Q: The target is thiol peroxidase from Mycoplasmopsis synoviae.

Target sequence: MKVKFGDKELTLNGLAPKHGDKVEAKGALAGSFDQVKFDNKGKMTVLSTFPSIDTKVCDLQVGKLAHLSEKYTDFNFVSFSLDLPPALADYKANHPTGRVEMYSDYFDKKTVSSLGMLINELQLATRAVFVLDKENKLVYSEVKDQVKDQVDFDALEEVLKKY

Starting nanobody: QVQLQESGGGLVQAGGSLRLSCAASGRTFSRYNMGWFRQAPGKEREFVTAITAITGSTNYADSVKGRFTISRDNAKNTAYLQMNSLKPEDTAVYYCAGSPFPFPGDEEFYDYWGQGTQVTVSS

Computed backbone of the complex, before any changes:
């Protein structure tokens, strides 16, 4: 699958999950190198991916997720990126992240790659958002055709309002 | 996030030297690859040089090799461009830029840009 980064054409490692596919996720939470399986605790989940927290578009994405996480408290909000856990911890200490749990997929990239969201040329996650039901099955996805473009947060919120 | 500010530009005679500085605000400077780009009047902005965050490896455009040197001081959150043996064709606005991505010659991967500083080399 191909994506754009500006005028460059890049490749994803696979295909996005289909509606109803079960998603399993794991990674290191900000500030820890321990691998932890994501447990939805019986709640629906917004799961977002992005290339690096050190970019403007990713920073804005997390800010929007943080805002929604305070409004939609019945949902988990999680992010996966290849940023190392200390970089995520520093980000959380200096930015409002709301209820977003920020995971690093640095160790084996398995969460990002199993979603088909790994950019082969960069070894970083592409920009995407997924909504999972209480059984971790996919009910909504947006995978950006242009990595530099922001997630459609209006469309995401329309989905969240249904539940 | 970082904000970038260039300084040290000005007018210099051909054969002279200038040192540009790029001061960064923010806590994350050490994670960014730092680059210098330039834009002459009526031309596209072009890559000049870059230095990586992790290894300090450098890359130079062919037109400046042996004359320009990039460096960084992470303790001061500053990148530098030492420009020696300046030529009239080096006249341009010089931009400092920062990127967490591994493609230092490709301006599309740079998220953070300074406002630019003018360098004018008189013949």
């Amino acid at each position: 699958m191909k994506v754009k980064f500006g005028d460059k054409e890049l490749t994803l490692n696979g295909l996005a999950p289909k509606h109803g596919d079960k998603v399993e996720a794991k990674g290191a939470l900000a500030g820890s190198f321990d691998q932890v399986k994501f447990d939805n605790k019986g709640k629906m989940t917004v799961l977002s991916t992005f290339p690096s927290i050190d970019t403007k578009v990713c920073d804005l994405q997390v800010g929007k997720l943080a805002h929604l996480s305070e409004k939609y408290t019945d949902f988990n909000f999680v992010s996966f990126s290849l940023d190392l856990p200390p970089a995520l911890a520093d980000y959380k200490a200096n930015h409002p992240t709301g209820r977003v749990e920020m995971y690093s997929d640095y160790f084996d990239k398995k969460t990002v790659s199993s979603l088909g969201m790994l950019i082969n040329e960069l070894q970083l996650a592409t920009r995407a958002v997924f909504v999972l039901d209480k059984e971790n099955k996919l009910v909504y996805s947006e995978v950006k055709d242009q990595v530099k473009d922001q997630v459609d947060f209006d469309a995401l919120e329309e989905v969240l309002k249904k539940y | 996030q970082v904000q970038l500010q260039e300084s040290g530009g000005g007018l210099v005679q051909a054969g002279g030297s200038l040192r540009l500085s790029c001061a960064a605000s923010g806590r994350t400077f050490s994670r960014y690859n730092m680059g210098w780009f330039r834009q002459a009047p009526g031309k596209e902005r072009e890559f000049v040089t870059a230095i990586t965050a992790i290894t300090g490896s450098t890359n130079y455009a062919d037109s400046v090799k042996g004359r320009f040197t990039i460096s960084r001081d992470n303790a001061k959150n500053t990148a530098y461009l030492q420009m020696n043996s300046l030529k009239p064709e080096d006249t341009a606005v010089y931009y400092c830029a920062g990127s967490p991505f591994p493609f230092p010659g490709d301006e599309e991967f740079y998220d953070y840009w300074g406002q630019g500083t003018q360098v004018t080399v008189s013949s």

A: Every structure and binding outcome here is a computed prediction, not a measurement.

Q: Numbering each chain sequentially, take binder phenylalanine 101 to valine and glutamate 108 to aspartate. Does this variant retain, exceed or fall short of the starting design's binding?

A: It is predicted to fall short, so the starting design remains the incumbent. In the binder's CDR3 loop, Phe101 rests against target Phe5, Pro51, Thr55 and Leu124, while Glu108 touches Gly6, Asp7 and Lys148. The variant has no reliable pose. Valine may be too small for that mostly nonpolar patch, and aspartate keeps the negative charge that could repel Asp7.

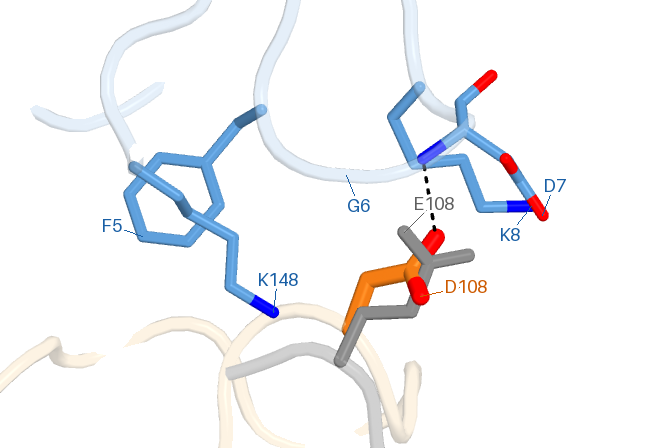
Glutamate 108 to aspartate, old side chain gray and new orange, with target Phe5, Gly6, Asp7, Lys8 and Lys148 in blue. Each close-up shows one of several predicted models, with close polar atoms joined by dashes; some don't hold up in repeat predictions, and the text doesn't count them.

Q: If the binder carried tyrosine 32 to leucine and aspartate 111 to glutamate, would binding get stronger?

A: Yes, predicted binding strengthens, and this becomes the incumbent. In CDR1, Leu32 gives up tyrosine's hydrogen bond to the backbone of target Asp54 and only grazes that residue, while binder Thr28 gains contact with it. The longer Glu111 in CDR3 still meets target Thr55 and bonds to the Lys56 backbone, and now also lies against Lys56. Some contacts disappear elsewhere, and neither edit can take sole credit.

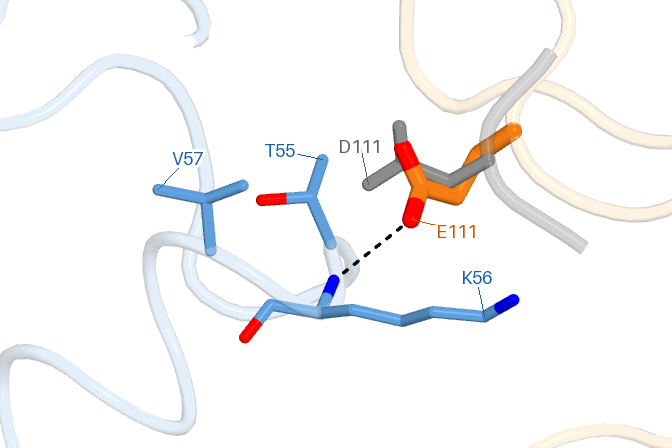
Aspartate 111 to glutamate, beside target Thr55, Lys56 and Val57.

Q: What do proline 102 to valine and aspartate 106 to isoleucine do to binding?

A: They weaken it in the model. Val102 loses proline's contact with target Leu122, and Ile106 replaces a salt bridge to target Lys8 with simple packing. Binder Glu108 also loses its bond to the target's Asp7 backbone. Both the charge pair and proline's rigidity may help hold CDR3 in place.

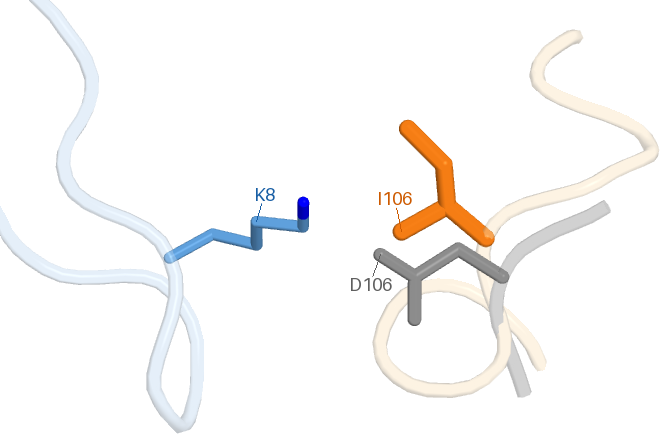
Aspartate 106 to isoleucine, beside target Lys8.

Q: Does a variant with proline 102 to aspartate and phenylalanine 109 to leucine match, beat or trail the incumbent?

A: It trails in predicted binding. Position 102 again lets go of target Leu122, an unlikely partner for a charged side chain. Binder Phe109 spans target Phe5, Lys8 and Leu122, whereas the smaller leucine reaches only Phe5. Thinner nonpolar coverage is a plausible cause.

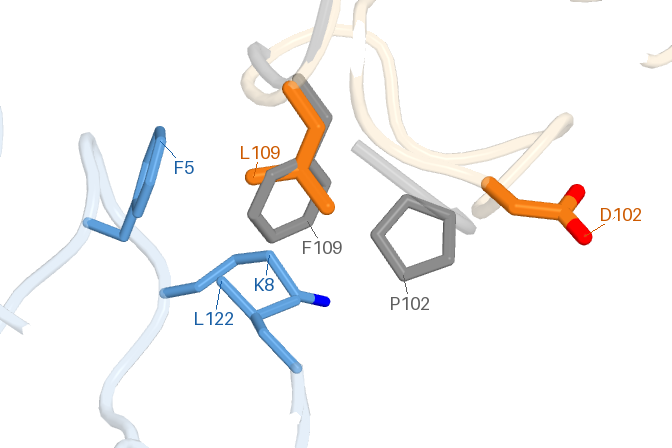
Phenylalanine 109 to leucine and proline 102 to aspartate, with target Phe5, Lys8 and Leu122.

Q: Would glutamate 111 to threonine and tyrosine 112 to tryptophan make binding stronger?

A: No, it is predicted to weaken sharply. At the end of CDR3, Glu111 and Tyr112 hydrogen-bond to the target backbone at Lys56 and Asp54, respectively. The variant cannot be placed with confidence, but threonine's shorter reach and tryptophan's lack of a hydroxyl could disrupt those bonds.

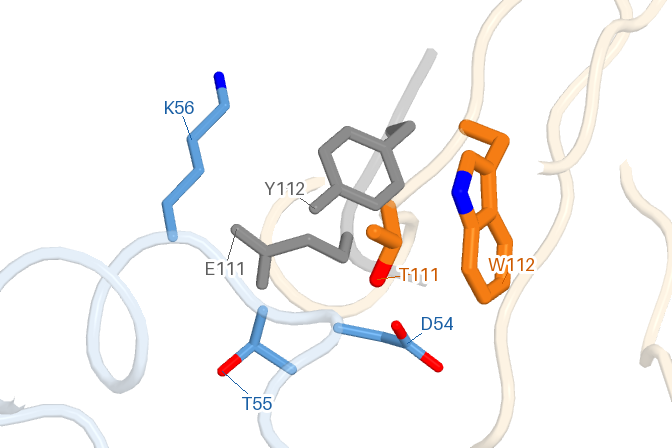
Glutamate 111 to threonine and tyrosine 112 to tryptophan, with target Asp54, Thr55 and Lys56.

Q: What happens with arginine 31 to lysine, proline 100 to phenylalanine and tyrosine 112 to isoleucine?

A: Modelled binding becomes much weaker, with no dependable pose. In the incumbent, Arg31 of CDR1 forms a salt bridge with target Asp54, Pro100 of CDR3 nestles against Ser52, Asp54 and Thr55, and Tyr112 bonds to the Asp54 backbone. Every edit thus alters a partner of Asp54, though their separate costs are unknown.

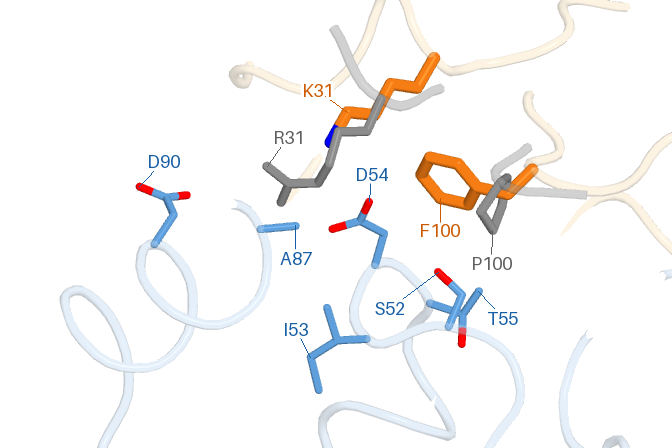
Proline 100 to phenylalanine and arginine 31 to lysine, with target Ser52, Asp54, Thr55 and Ala87.

Q: How does arginine 31 to tyrosine, with phenylalanine 101 to tyrosine and phenylalanine 103 to tryptophan, compare with the incumbent?

A: It falls far short in predicted binding, and its pose is uncertain. Tyr31 lacks the charge for a salt bridge to target Asp54. The other edits enlarge side chains facing the target's Phe5 patch and its Glu121 and Leu122. Losing arginine may matter, but the blame cannot be assigned to any one edit.

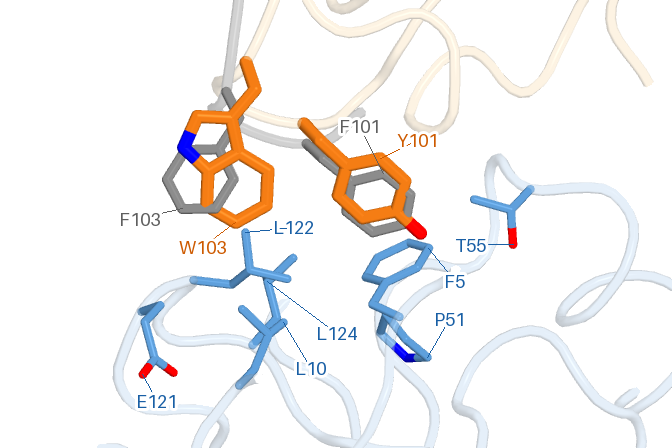
Phenylalanine 101 to tyrosine and phenylalanine 103 to tryptophan, with target Phe5, Pro51, Glu121, Leu122 and Leu124.

Q: If the binder carried phenylalanine 103 to leucine and glutamate 111 to glycine, would it bind more tightly?

A: No, it is expected to bind far more weakly, and no trustworthy pose emerges. Leucine keeps a nonpolar side chain where Phe103 meets target Glu121 and Leu122. Glycine removes the side chain lying along target Thr55 and Lys56 and may loosen the loop, making it the likelier suspect.

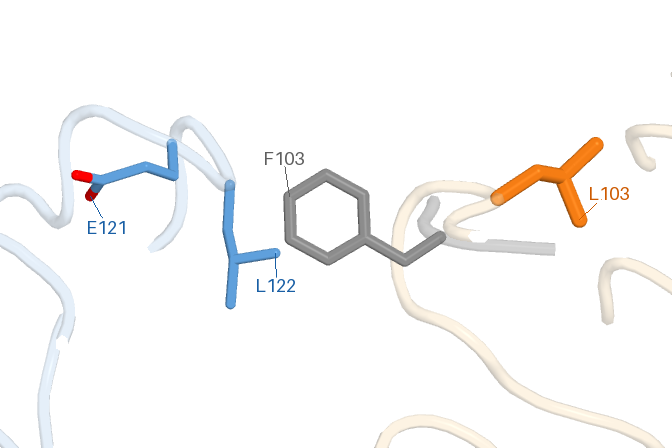
Phenylalanine 103 to leucine, beside target Glu121 and Leu122.

Q: What do phenylalanine 103 to histidine and glutamate 108 to isoleucine do to binding?

A: They strengthen predicted binding, and both carry forward. His103 keeps contact with target Leu122 and adds a hydrogen bond to the Glu121 backbone. Ile108 gives up glutamate's hydrogen bonds with target Asp7 and Lys148 but settles against Phe5, Gly6 and Lys8. It also removes a negative charge near Asp7, which plausibly helps. Elsewhere, binder Gln1 gains contact with target Lys56 and Asp59.

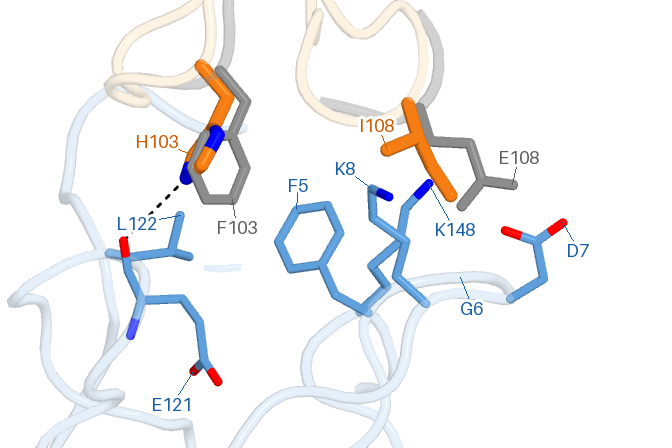
Glutamate 108 to isoleucine and phenylalanine 103 to histidine, with target Phe5, Asp7, Lys8, Glu121 and Leu122.

Q: Does proline 100 to glutamine with phenylalanine 109 to tyrosine retain, exceed or fall short of this incumbent's binding?

A: It is predicted to fall far short, without a reliable pose. Glutamine puts a flexible, polar chain where compact Pro100 fits against target Ser52, Asp54 and Thr55. Tyrosine adds a hydroxyl to the ring lying among target Phe5, Lys8 and Leu122. Either could spoil a close fit.

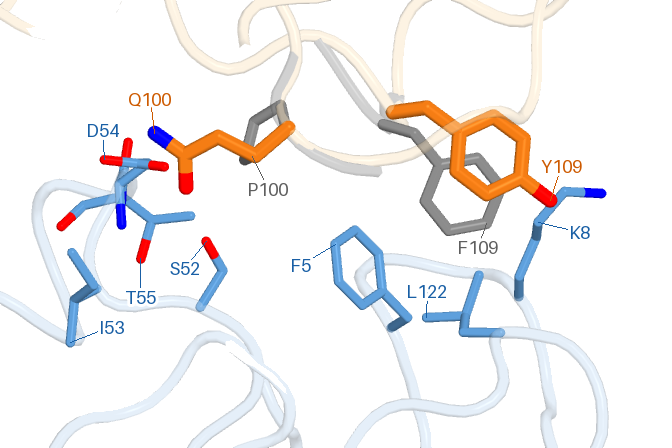
Phenylalanine 109 to tyrosine and proline 100 to glutamine, laid onto the earlier pose, with target Phe5, Lys8, Asp54 and Leu122.

Q: Would threonine 28 to proline and proline 100 to leucine strengthen binding?

A: No, computed binding drops steeply. Both original residues touch target Asp54, and the variant's placement is unresolved. Adding a proline to CDR1 while removing one from CDR3 may reshape the loops on either side of that aspartate.

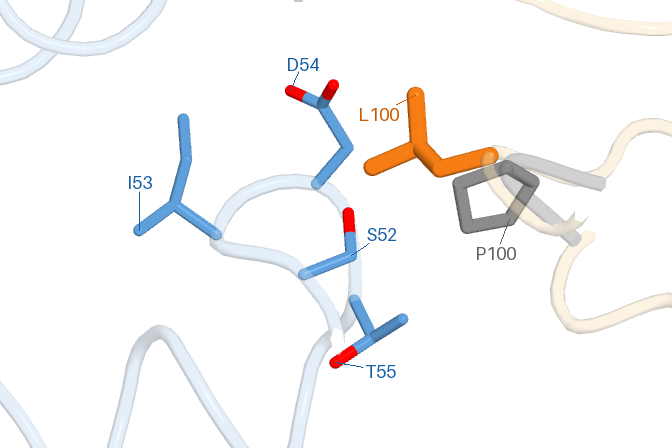
Proline 100 to leucine, laid onto the earlier pose, with target Ser52, Ile53, Asp54 and Thr55.

Q: What is the effect of histidine 103 to tyrosine and glutamate 111 to aspartate?

A: Predicted binding weakens. Tyr103 preserves histidine's bond to the target's Glu121 backbone and its contact with Leu122. Asp111 still meets target Thr55 and bonds to the Lys56 backbone, and the interface even gains contacts, so the contacts do not explain this loss.

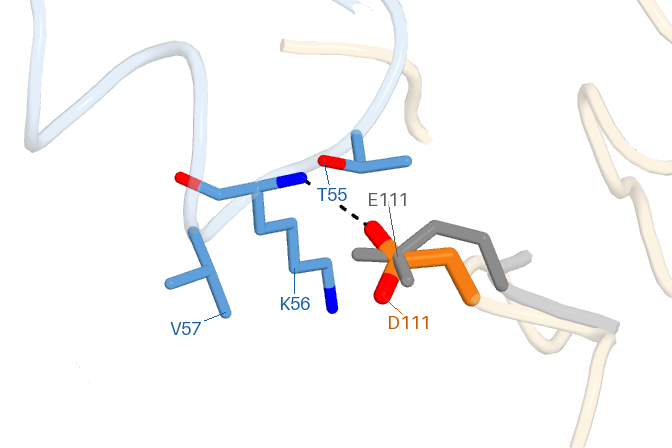
Glutamate 111 to aspartate, beside target Thr55, Lys56 and Val57.

Q: With arginine 27 to histidine and tyrosine 112 to lysine, does the variant match, beat or trail the incumbent?

A: It trails in modelled binding. In CDR1, Arg27 forms a salt bridge with target Asp90 and touches Asn94, whereas histidine offers only a hydrogen bond to Asp90. Lys112 loses tyrosine's hold on target Asp54 and Lys56, and neighbouring Glu111 loses its bond to the Lys56 backbone. Either site could account for the decline.

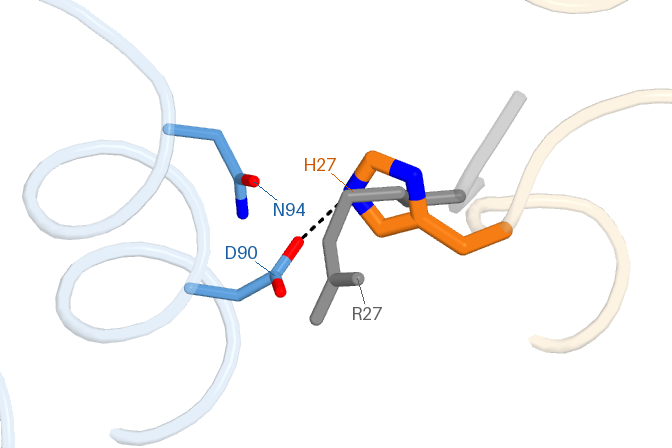
Arginine 27 to histidine, beside target Asp90 and Asn94.

Q: If the binder carried arginine 31 to threonine and glutamate 111 to isoleucine, would binding improve?

A: No, it is predicted to be much weaker, with no clear pose. The incumbent's Arg31 forms salt bridges with target Asp54 and Asp90, which short, neutral threonine cannot do. Isoleucine's side chain likewise cannot replace glutamate's hydrogen bond to the target's Lys56 backbone. Both edits probably remove polar anchors.

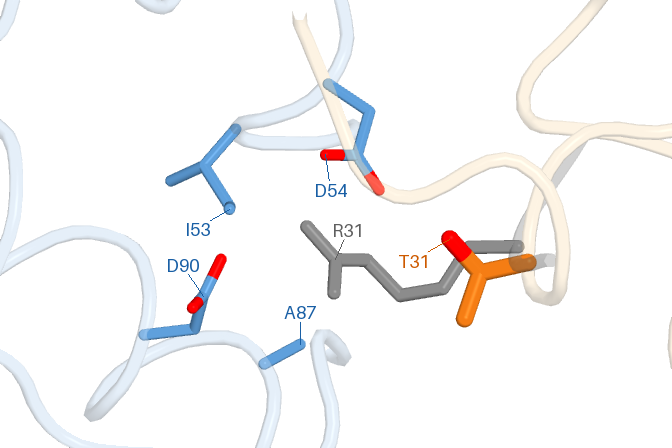
Arginine 31 to threonine, laid onto the earlier pose, with target Ile53, Asp54, Ala87 and Asp90.

Q: What do the binder edits threonine 55 to aspartate, histidine 103 to isoleucine and glycine 105 to asparagine do?

A: They strengthen computed binding, giving a new incumbent. Ile103 stays against target Leu122, a good nonpolar match, but loses the bond to the Glu121 backbone. Binder positions 55, in CDR2, and 105, in CDR3, make no lasting target contact before or after, and Phe109 loses touch with target Lys8. The contacts leave this gain unexplained.

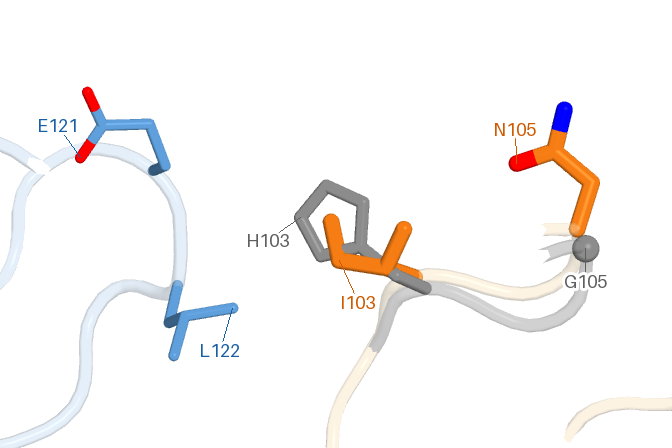
Histidine 103 to isoleucine and glycine 105 to asparagine, with target Glu121 and Leu122.

Q: Does threonine 28 to glycine with phenylalanine 101 to tyrosine retain, exceed or fall short of the incumbent's binding?

A: It exceeds it in the prediction, and both edits are kept. Tyr101 holds the ring's contacts with target Phe5, Pro51, Thr55 and Leu124 and also reaches Leu122. Gly28 drops its contact with target Asp54, while binder Arg31 now packs against that residue, perhaps having more room. The earlier failure involving Tyr101 therefore probably reflects its companion edits or surroundings.

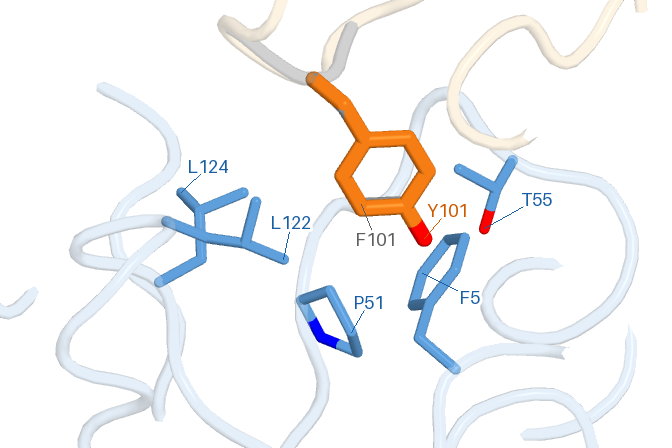
Phenylalanine 101 to tyrosine, with target Phe5, Pro51, Thr55, Leu122 and Leu124.

Q: Would arginine 31 to glutamine and isoleucine 108 to asparagine make binding stronger?

A: No, predicted binding weakens greatly. Neutral Gln31 loses the salt bridges to target Asp54 and Asp90 and merely brushes Asp54 and Ala87. Asn108 trades isoleucine's packing for faint contact with target Phe5, Lys8 and Lys148. Lost charge pairing and lost nonpolar contact may both contribute.

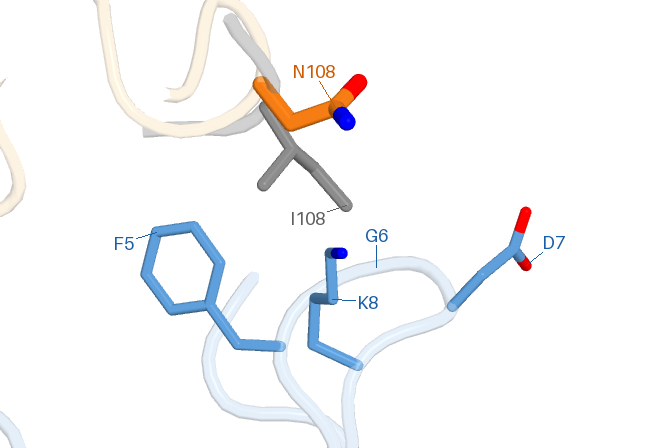
Isoleucine 108 to asparagine, beside target Phe5, Gly6, Asp7 and Lys8.

Q: What do proline 100 to isoleucine and tyrosine 101 to histidine do to binding?

A: They weaken it severely in the model, leaving no credible pose. Isoleucine may disturb the fit of Pro100 against target Ser52, Asp54 and Thr55, while the smaller, more polar histidine may poorly cover the target's patch around Phe5 and Leu124.

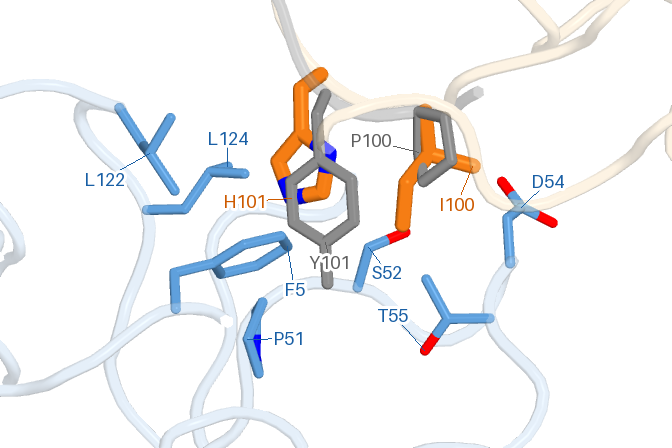
Tyrosine 101 to histidine and proline 100 to isoleucine, laid onto the earlier pose, with target Phe5, Pro51, Asp54, Thr55 and Leu124.

Q: Which design comes out best overall?

A: The incumbent that gains Gly28 and Tyr101, predicted to bind far better than the start. It also carries Leu32, Asp55, Ile103, Asn105, Ile108 and Glu111.

Its sequence: QVQLQESGGGLVQAGGSLRLSCAASGRGFSRLNMGWFRQAPGKEREFVTAITAIDGSTNYADSVKGRFTISRDNAKNTAYLQMNSLKPEDTAVYYCAGSPYPIPNDEIFYEYWGQGTQVTVSS

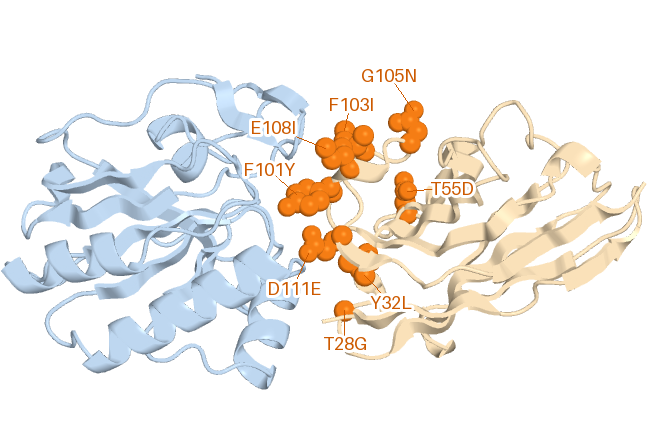
The final complex, target pale blue and binder pale orange, with side chains that differ from the start as orange spheres.

Q: What does this target want from a binder?

A: The predictions favor a largely nonpolar CDR3 face over target Phe5, Pro51, Leu122 and Leu124. In the binder, that means tyrosine or phenylalanine at 101, proline at 102, isoleucine at 108 and phenylalanine at 109. Position 103 is more tolerant, with histidine and isoleucine each appearing in improved variants.

Around that face, they favor polar anchors: binder Arg27 and Arg31 toward the acidic patch of target Asp54 and Asp90, binder Asp106 toward Lys8, and binder Glu111 and Tyr112 bonding to the target backbone at Lys56 and Asp54. Compact Pro100 sits against that same target loop.

They disfavor replacing binder Arg31 or Pro100, since every variant doing so fares far worse. Shrinking the side chains at 101 or 109, or placing an acid near target Asp7, also looks unhelpful. Because the edits always come in groups, each single-position preference remains an inference.